Interface edits in a minibinder against a Burkholderia PAAR domain-containing protein

The site on this Burkholderia PAAR domain-containing protein posed a mixed chemical problem. A strand near the end of the chain offered backbone hydrogen bonds, with side chains that ran from nonpolar methionine and leucine to a pair of aspartates. Beside it, a loop presented a histidine among both polar and nonpolar neighbours.

Target sequence: MSQRAMICVGDTTTHGGRVLEGDASATIEGKPIAGVGHKVMCPHCKGVFPILPDAGRVIPHQINGRDTAVAGMKTACGATLIASQHAMSLDDIG

Starting minibinder, 84 residues: RRVELEARADESGEEPVFIVREGGRRAELRELWEALPEEDRRAIAAYVRRYGRRHRVRITGEDSSPMELVRRFLALARASVAAQ

The predicted pose of the binder on its target:
Amino acid sequence: MSQRAMICVGDTTTHGGRVLEGDASATIEGKPIAGVGHKVMCPHCKGVFPILPDAGRVIPHQINGRDTAVAGMKTACGATLIASQHAMSLDDIG
Amino acid sequence: RRVELEARADESGEEPVFIVREGGRRAELRELWEALPEEDRRAIAAYVRRYGRRHRVRITGEDSSPMELVRRFLALARASVAAQ
Repeated sequence: MSQRAMICVGDTTTHGGRVLEGDASATIEGKPIAGVGHKVMCPHCKGVFPILPDAGRVIPHQINGRDTAVAGMKTACGATLIASQHAMSLDDIG
Repeated sequence: RRVELEARADESGEEPVFIVREGGRRAELRELWEALPEEDRRAIAAYVRRYGRRHRVRITGEDSSPMELVRRFLALARASVAAQ
């Protein structure tokens, strides 16, 4: 069962980075929910990198046409997204 | 104190099933669906048709009512089906 918390602006990565962007129209506790293509700052890799699509998703959940980011997804620099909140999560049963 | 809402599709894939858990107790609450305005029900139905067979959404709140959690789900559903 792959229940995964949604990623929001301000969430961290395994590289000590932070999510910079999200969709302002979809929030959890006032923080915009992030998706594929939203930018993540990475101090280890010294740059800003987009969130990458989750390999193996058959039909990705989307917010405003953008695949929803959940814990465990990767950025272009190879960092893994870490959720700061568990108030809203997706369970992909397909 | 802690309330959890799970939203998923019914057998037909046309409507949501709202399952509420609080203090270890579980209830399926059709009243929450029936209490929504028609416009809101249409938005949720569109979400359920697109995502409800493959995705379940879990929403947790502290000291939140079940209807408050349904409203948070509705906001997600509207943002998820806001197609061009």

Nothing was measured in the laboratory, and all structures and outcomes here were computed.

In the starting design, binder strand 4 paired with the target backbone from A87 to D91, helix 2 lay against the loop around target H61, and helix 3 reached target M6, I63 and M88. Each variant was made from the best design so far, called the template, and its edits were carried forward only if it ranked higher.

The variant with H55T, T60I, A75S and S80A ranked better than the starting design and became the template. On strand 4, binder H55 had hydrogen bonded to the backbone of target I59 and touched H61 and L90, whereas the smaller threonine kept only the L90 contact. Binder I60 retained the backbone bond to target A87, position 75 made no lasting contact, and A80 gave up the serine's bond to the backbone of target Q62. Binder Y51 and R54 now rested on target P60, so the loop may have fitted more closely, but no single edit could be credited.

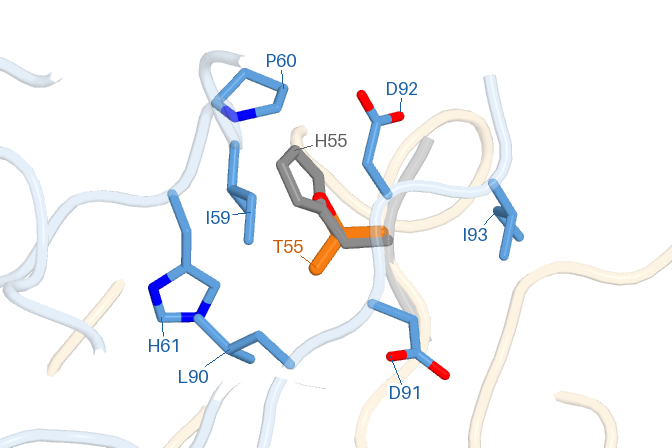
H55T is shown with the old side chain in gray, the new one in orange, and target residues including I59, H61 and L90 in blue. These views use one predicted model apiece and draw its polar contacts as dashes; the discussion ignores those that don't recur across predictions.

Y47F with Y51F came out far behind in the prediction. Both helix 2 tyrosines had lain against target H61, with binder Y47 hydrogen bonding to that histidine and Y51 to the backbone of target Q62. Phenylalanine keeps the ring but lacks the hydroxyl, and the variant could not be placed reliably on the target. This suggested that at least one hydroxyl mattered.

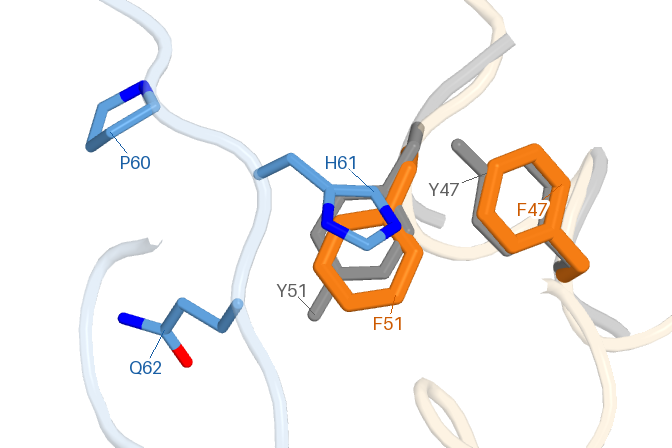
Y47F and Y51F are shown beside target P60, H61 and Q62.

W33F with S64A ranked higher, and both edits entered the template. Neither binder position 33 in helix 1 nor position 64 in a loop held a persistent contact with the target, before or after. The contacts did not explain the gain.

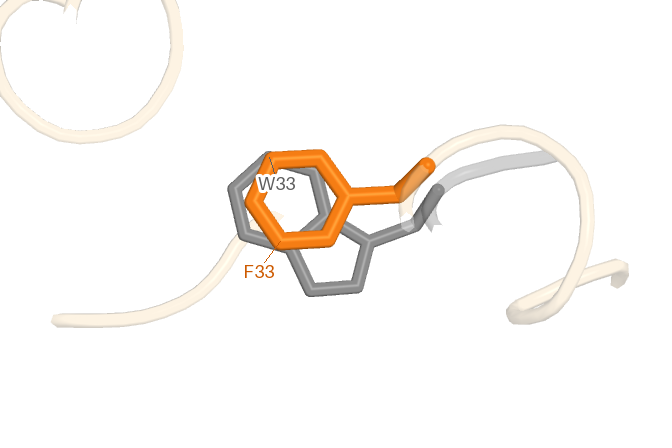
W33F is shown, with no target residue near enough to draw.

A variant combining R54K, T55I, R56E and R58I ranked far worse, and its binding geometry was uncertain. In the template, binder R54 and R56 formed salt bridges with target D92 and D91, respectively. Binder T55 by now hydrogen bonded to the backbone of target P60, and binder R58 to target Q3. The isoleucines could not supply those side-chain bonds, and glutamate would put negative charge beside an aspartate. Any of these changes could have contributed.

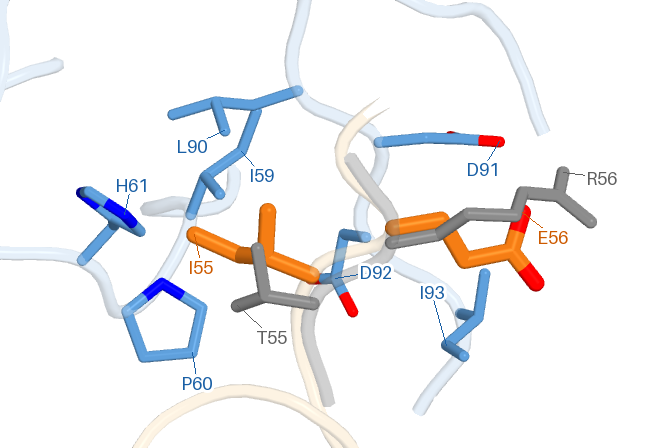
T55I and R56E are laid onto the earlier design's pose, near target P60, H61, L90 and D91.

With Y51Q and T55N, the design was expected to be a much weaker binder. Binder Q51 still bonded to the backbone of target Q62 but no longer touched P60. Binder N55 bonded to target R57 in place of the P60 backbone and lost contact with L90. Binder R54 also lost its contact with target P60 and its salt bridge to D92. The two amides thus made hydrogen bonds but probably covered the nonpolar surface less well.

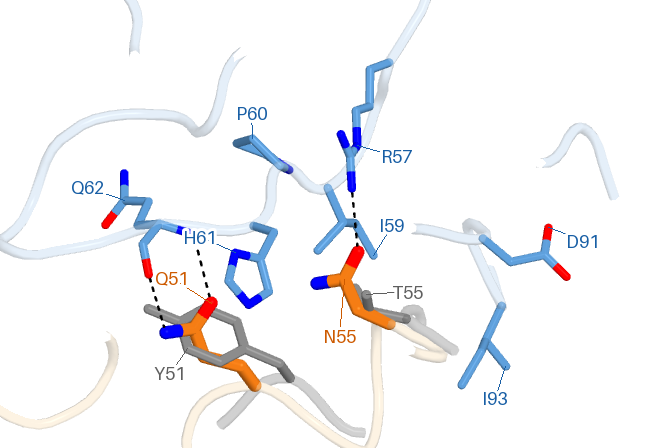
T55N and Y51Q are shown with target residues including R57, P60, H61 and Q62.

R56A and L76E together ranked far lower. Binder A56 preserved the backbone bond to target D91 but not the salt bridge. Binder R58 took up a bridge to that aspartate, while R54 lost its bridge to target D92. On helix 3, L76 had rested against target M6, H61 and M88. The glutamate hydrogen bonded to the histidine but still lay against both methionines, where shielding a charge from water was probably costly. The effects of the two edits were not separated.

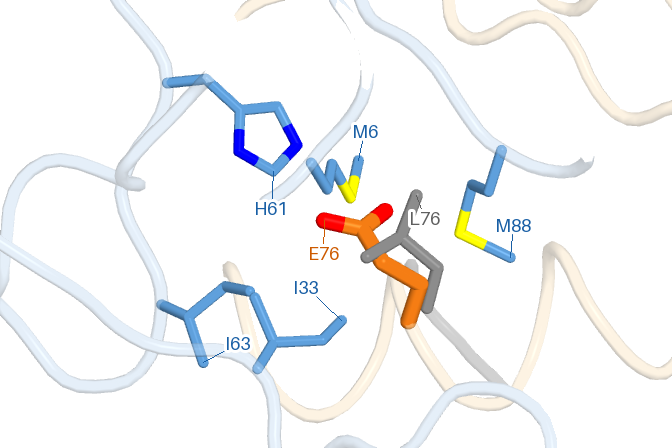
L76E is shown among target M6, I33, H61, I63 and M88.

The single edit R58Y put the design far behind the template in the prediction. The tyrosine kept the backbone bond to target S89 and touched Q3 and D91, but the arginine's hydrogen bond to Q3 disappeared. Binder T55 also lost its bond to target P60, and binder R8 its contact with target I93. A flexible, positive hydrogen bond donor appeared to suit this spot near an aspartate better than a rigid ring.

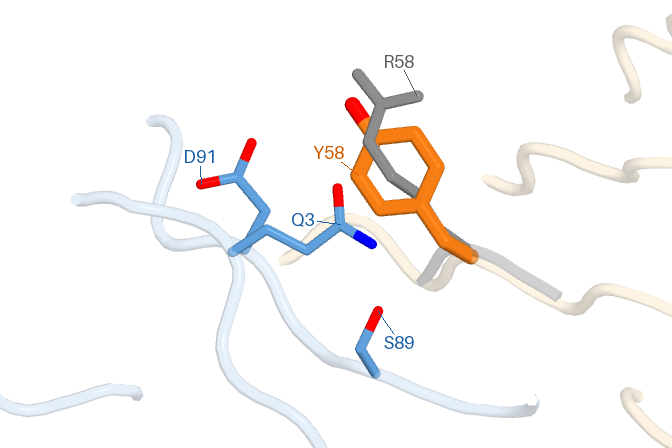
R58Y is shown beside target Q3, S89 and D91.

V57R, I60V, A79R and A80L jointly ranked far worse, with no dependable arrangement of the complex. Binder V57 had only grazed target S89 and L90, and binder I60 had paired with target A87 through its backbone. On helix 3, A79 had touched target A26, and binder A80 had sat just off the target's H61 loop. Three larger side chains may have crowded the interface, although the cause remained unresolved.

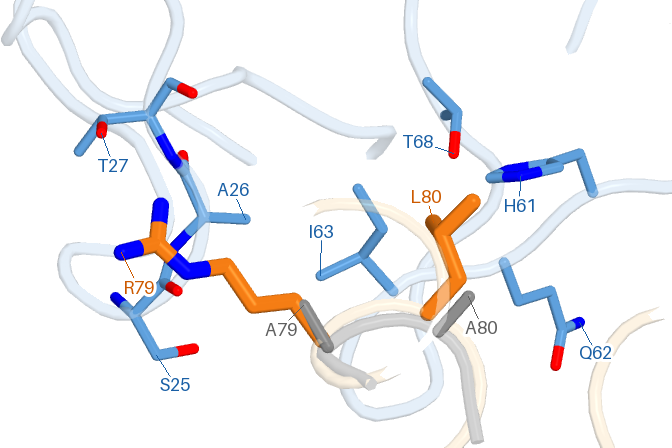
A79R and A80L are laid onto the earlier design's pose, near target A26, H61, Q62 and I63.

R53N ranked lower than the template. Arginine and asparagine at this helix 2 position both made only glancing contact with target I93 and G94, so the contacts offered no explanation. Loss of positive charge near the acidic end of the target was one possibility, and asparagine's weaker preference for helices another.

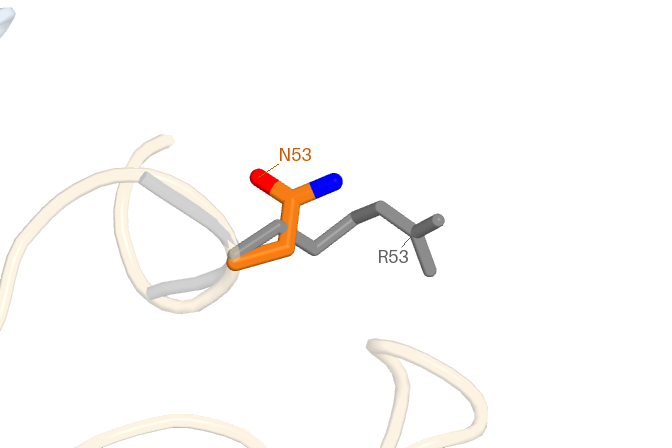
R53N is shown, with no target residue within drawing range.

The combination of Y51H, R53E, R72G and Q84D was predicted to be a far weaker binder and yielded no trustworthy placement. Binder Y51 had lain against target P60 and H61 and bonded to the Q62 backbone, while the other three residues had only skimmed the target. Besides shrinking that ring, the edits shifted the charge toward negative and put glycine into helix 3, each a plausible liability.

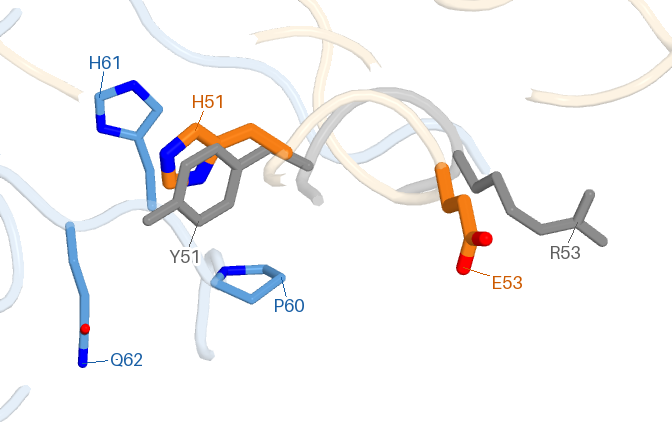
Y51H and R53E are shown with target P60, H61 and Q62.

I59W alone ranked far worse. Binder I59 had rested on target M88, between strand 4 residues that bonded to the target backbone. With tryptophan there, the position of the binder became uncertain. The large indole probably did not fit where the two strands met.

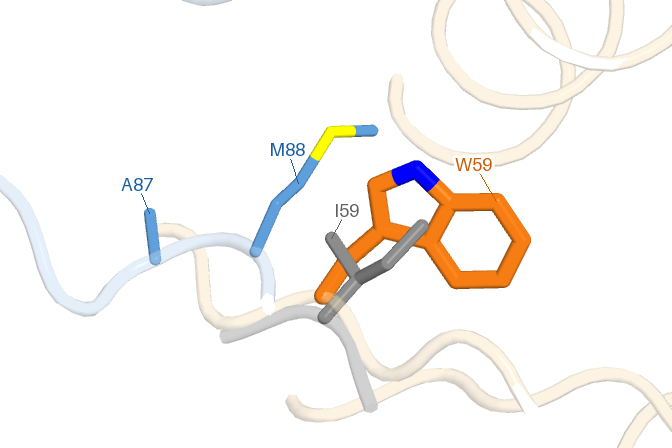
I59W is shown beside target A87 and M88.

L29G came out ahead in the prediction and was carried into the template. Neither leucine nor glycine at this helix 1 position made sustained contact with the target. Any benefit was presumably indirect, and the contacts did not reveal its source.

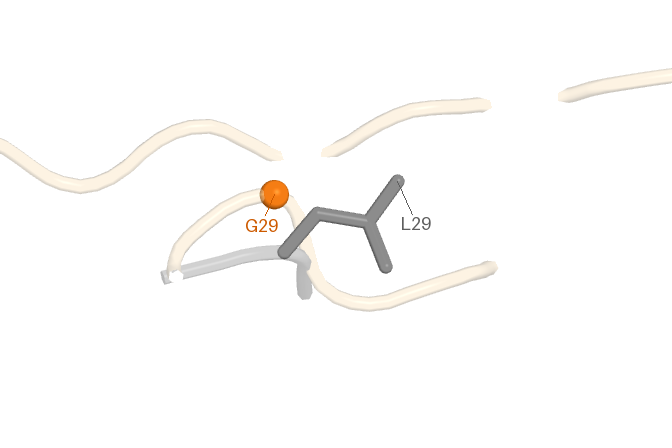
L29G is shown, with no target residue close enough to appear.

The variant carrying Y47H, G52A, V57A and A79L ranked far lower and gave no reliable model of the complex. Binder Y47 had both touched and hydrogen bonded to target H61, and a shorter histidine might not have reached it. Binder G52 and V57 had made only marginal contacts, while binder A79 had met target A26, where leucine would need more room. The loss could not be assigned to one edit.

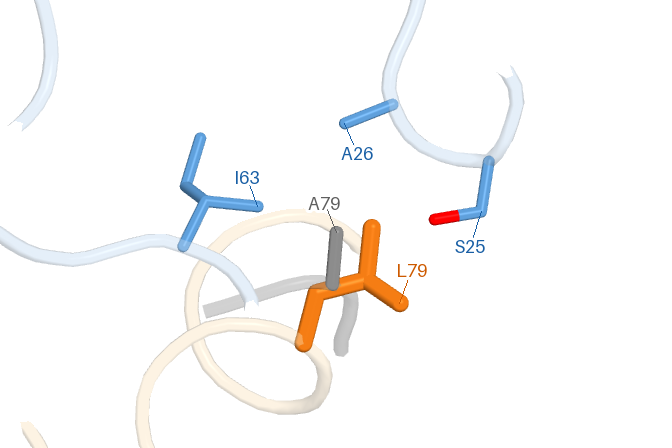
A79L is shown with target S25, A26 and I63.

T55L with A80Y fell far behind in the prediction. Binder L55 spread across target I59, P60, H61 and D92, but it lost the L90 contact and had no hydroxyl to bond with the P60 backbone. Binder Y80 found no stable partner on the target. The broader contact of leucine may have been a poor exchange for a hydrogen bond, though the tyrosine could also have been responsible.

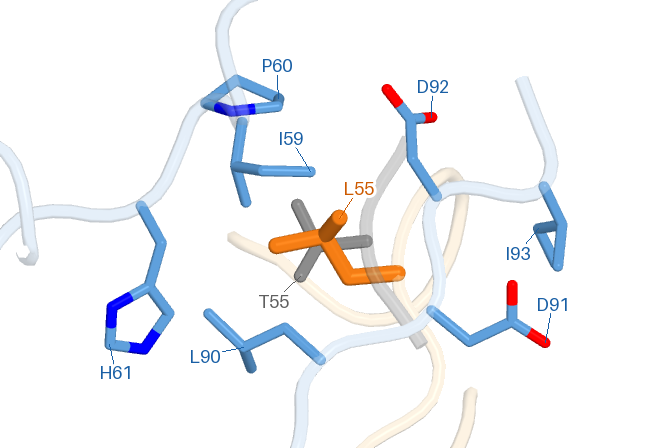
T55L is shown with target residues including I59, P60, H61 and D92.

Y51F by itself ranked about the same, and the template kept its tyrosine. Phenylalanine stayed against target H61 and Q62 while losing the P60 contact and the bond to the Q62 backbone, so this hydroxyl appeared dispensable. By inference, the large loss from the earlier double phenylalanine variant came from Y47F or from removing both hydroxyls at once, although the template had since changed.

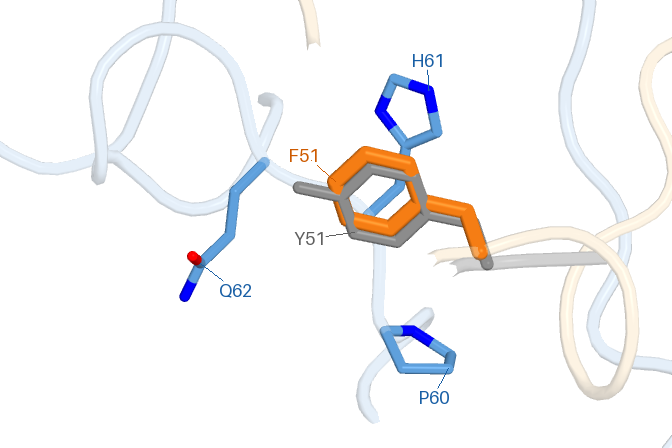
Y51F is shown beside target P60, H61 and Q62.

After the edit A80D, the design was expected to be a much weaker binder. Binder A80 had brushed target H61, Q62 and I63, whereas aspartate brushed only Q62, and binder L76 lost its contact with target M6. A carboxylate with no charged partner may have been poorly tolerated so near the loop, disturbing the seating of helix 3.

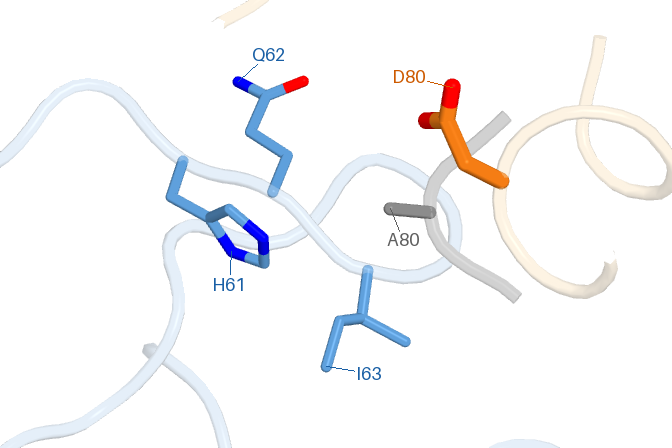
A80D is shown with target H61, Q62 and I63.

R56V, V57F, I59T and L76V together ranked worse. Binder F57 reached target M6, M88 and L90, well beyond the valine's slight contact. Binder T59 stayed on target M88, and position 76 shifted from target M6 to I33 and M88. However, binder V56 kept the backbone bond to target D91 without the salt bridge, and binder T55 lost its bond to target P60. The added nonpolar contact apparently did not offset the other changes.

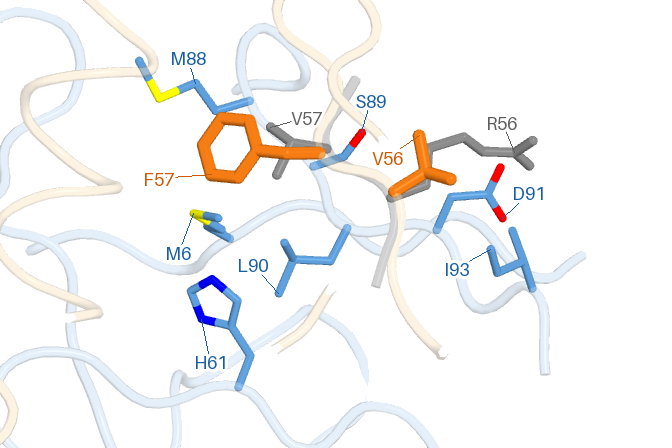
R56V and V57F are shown with target residues including M6, M88, L90 and D91.

The best design overall was the template established by L29G, which also carried W33F, H55T, T60I, S64A, A75S and S80A. It ranked far better than the start, and its interface was predicted with confidence.

Final sequence: RRVELEARADESGEEPVFIVREGGRRAEGRELFEALPEEDRRAIAAYVRRYGRRTRVRIIGEDASPMELVRRFLSLARAAVAAQ

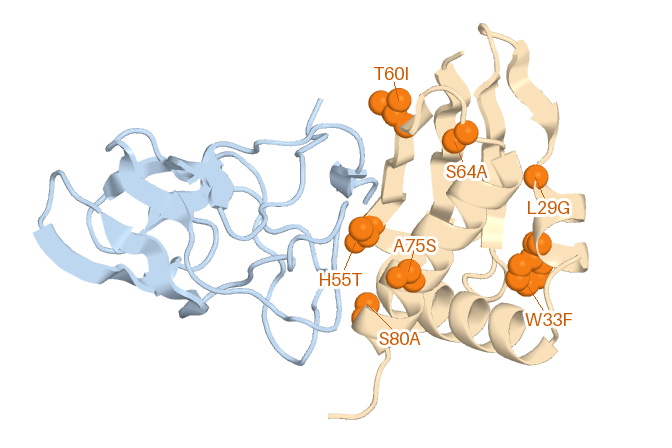
The whole final complex is shown with the target in pale blue, the binder in pale orange, and side chains that differ from the start as orange spheres.

Taken together, the predictions favored a binder whose strand paired with target D91, S89 and A87 through the backbone of binder positions 56, 58 and 60. Along that strand, single edits supported arginine over tyrosine at 58, facing target Q3, and isoleucine over tryptophan at 59, facing target M88. Combined edits pointed less directly to arginines at 54 and 56 for target D92 and D91, and to threonine at 55, which could both touch target L90 and bond to the P60 backbone.

On the binder's helices, the predictions favored aromatic rings at 47 and 51 against target H61, probably with a hydroxyl at 47, while tyrosine or phenylalanine served at 51. The best design also kept arginine at 53, a nonpolar leucine at 76 against target M6, and small alanines at 79 and 80. The changes to avoid were a bulky ring at 58 or 59 and aspartate at 80. Less certainly, they included acids at 56 or 76, large side chains at 79 or 80, and nonpolar contact gained at the expense of polar bonds. Some predicted gains arose away from the interface, where the contacts gave no guidance.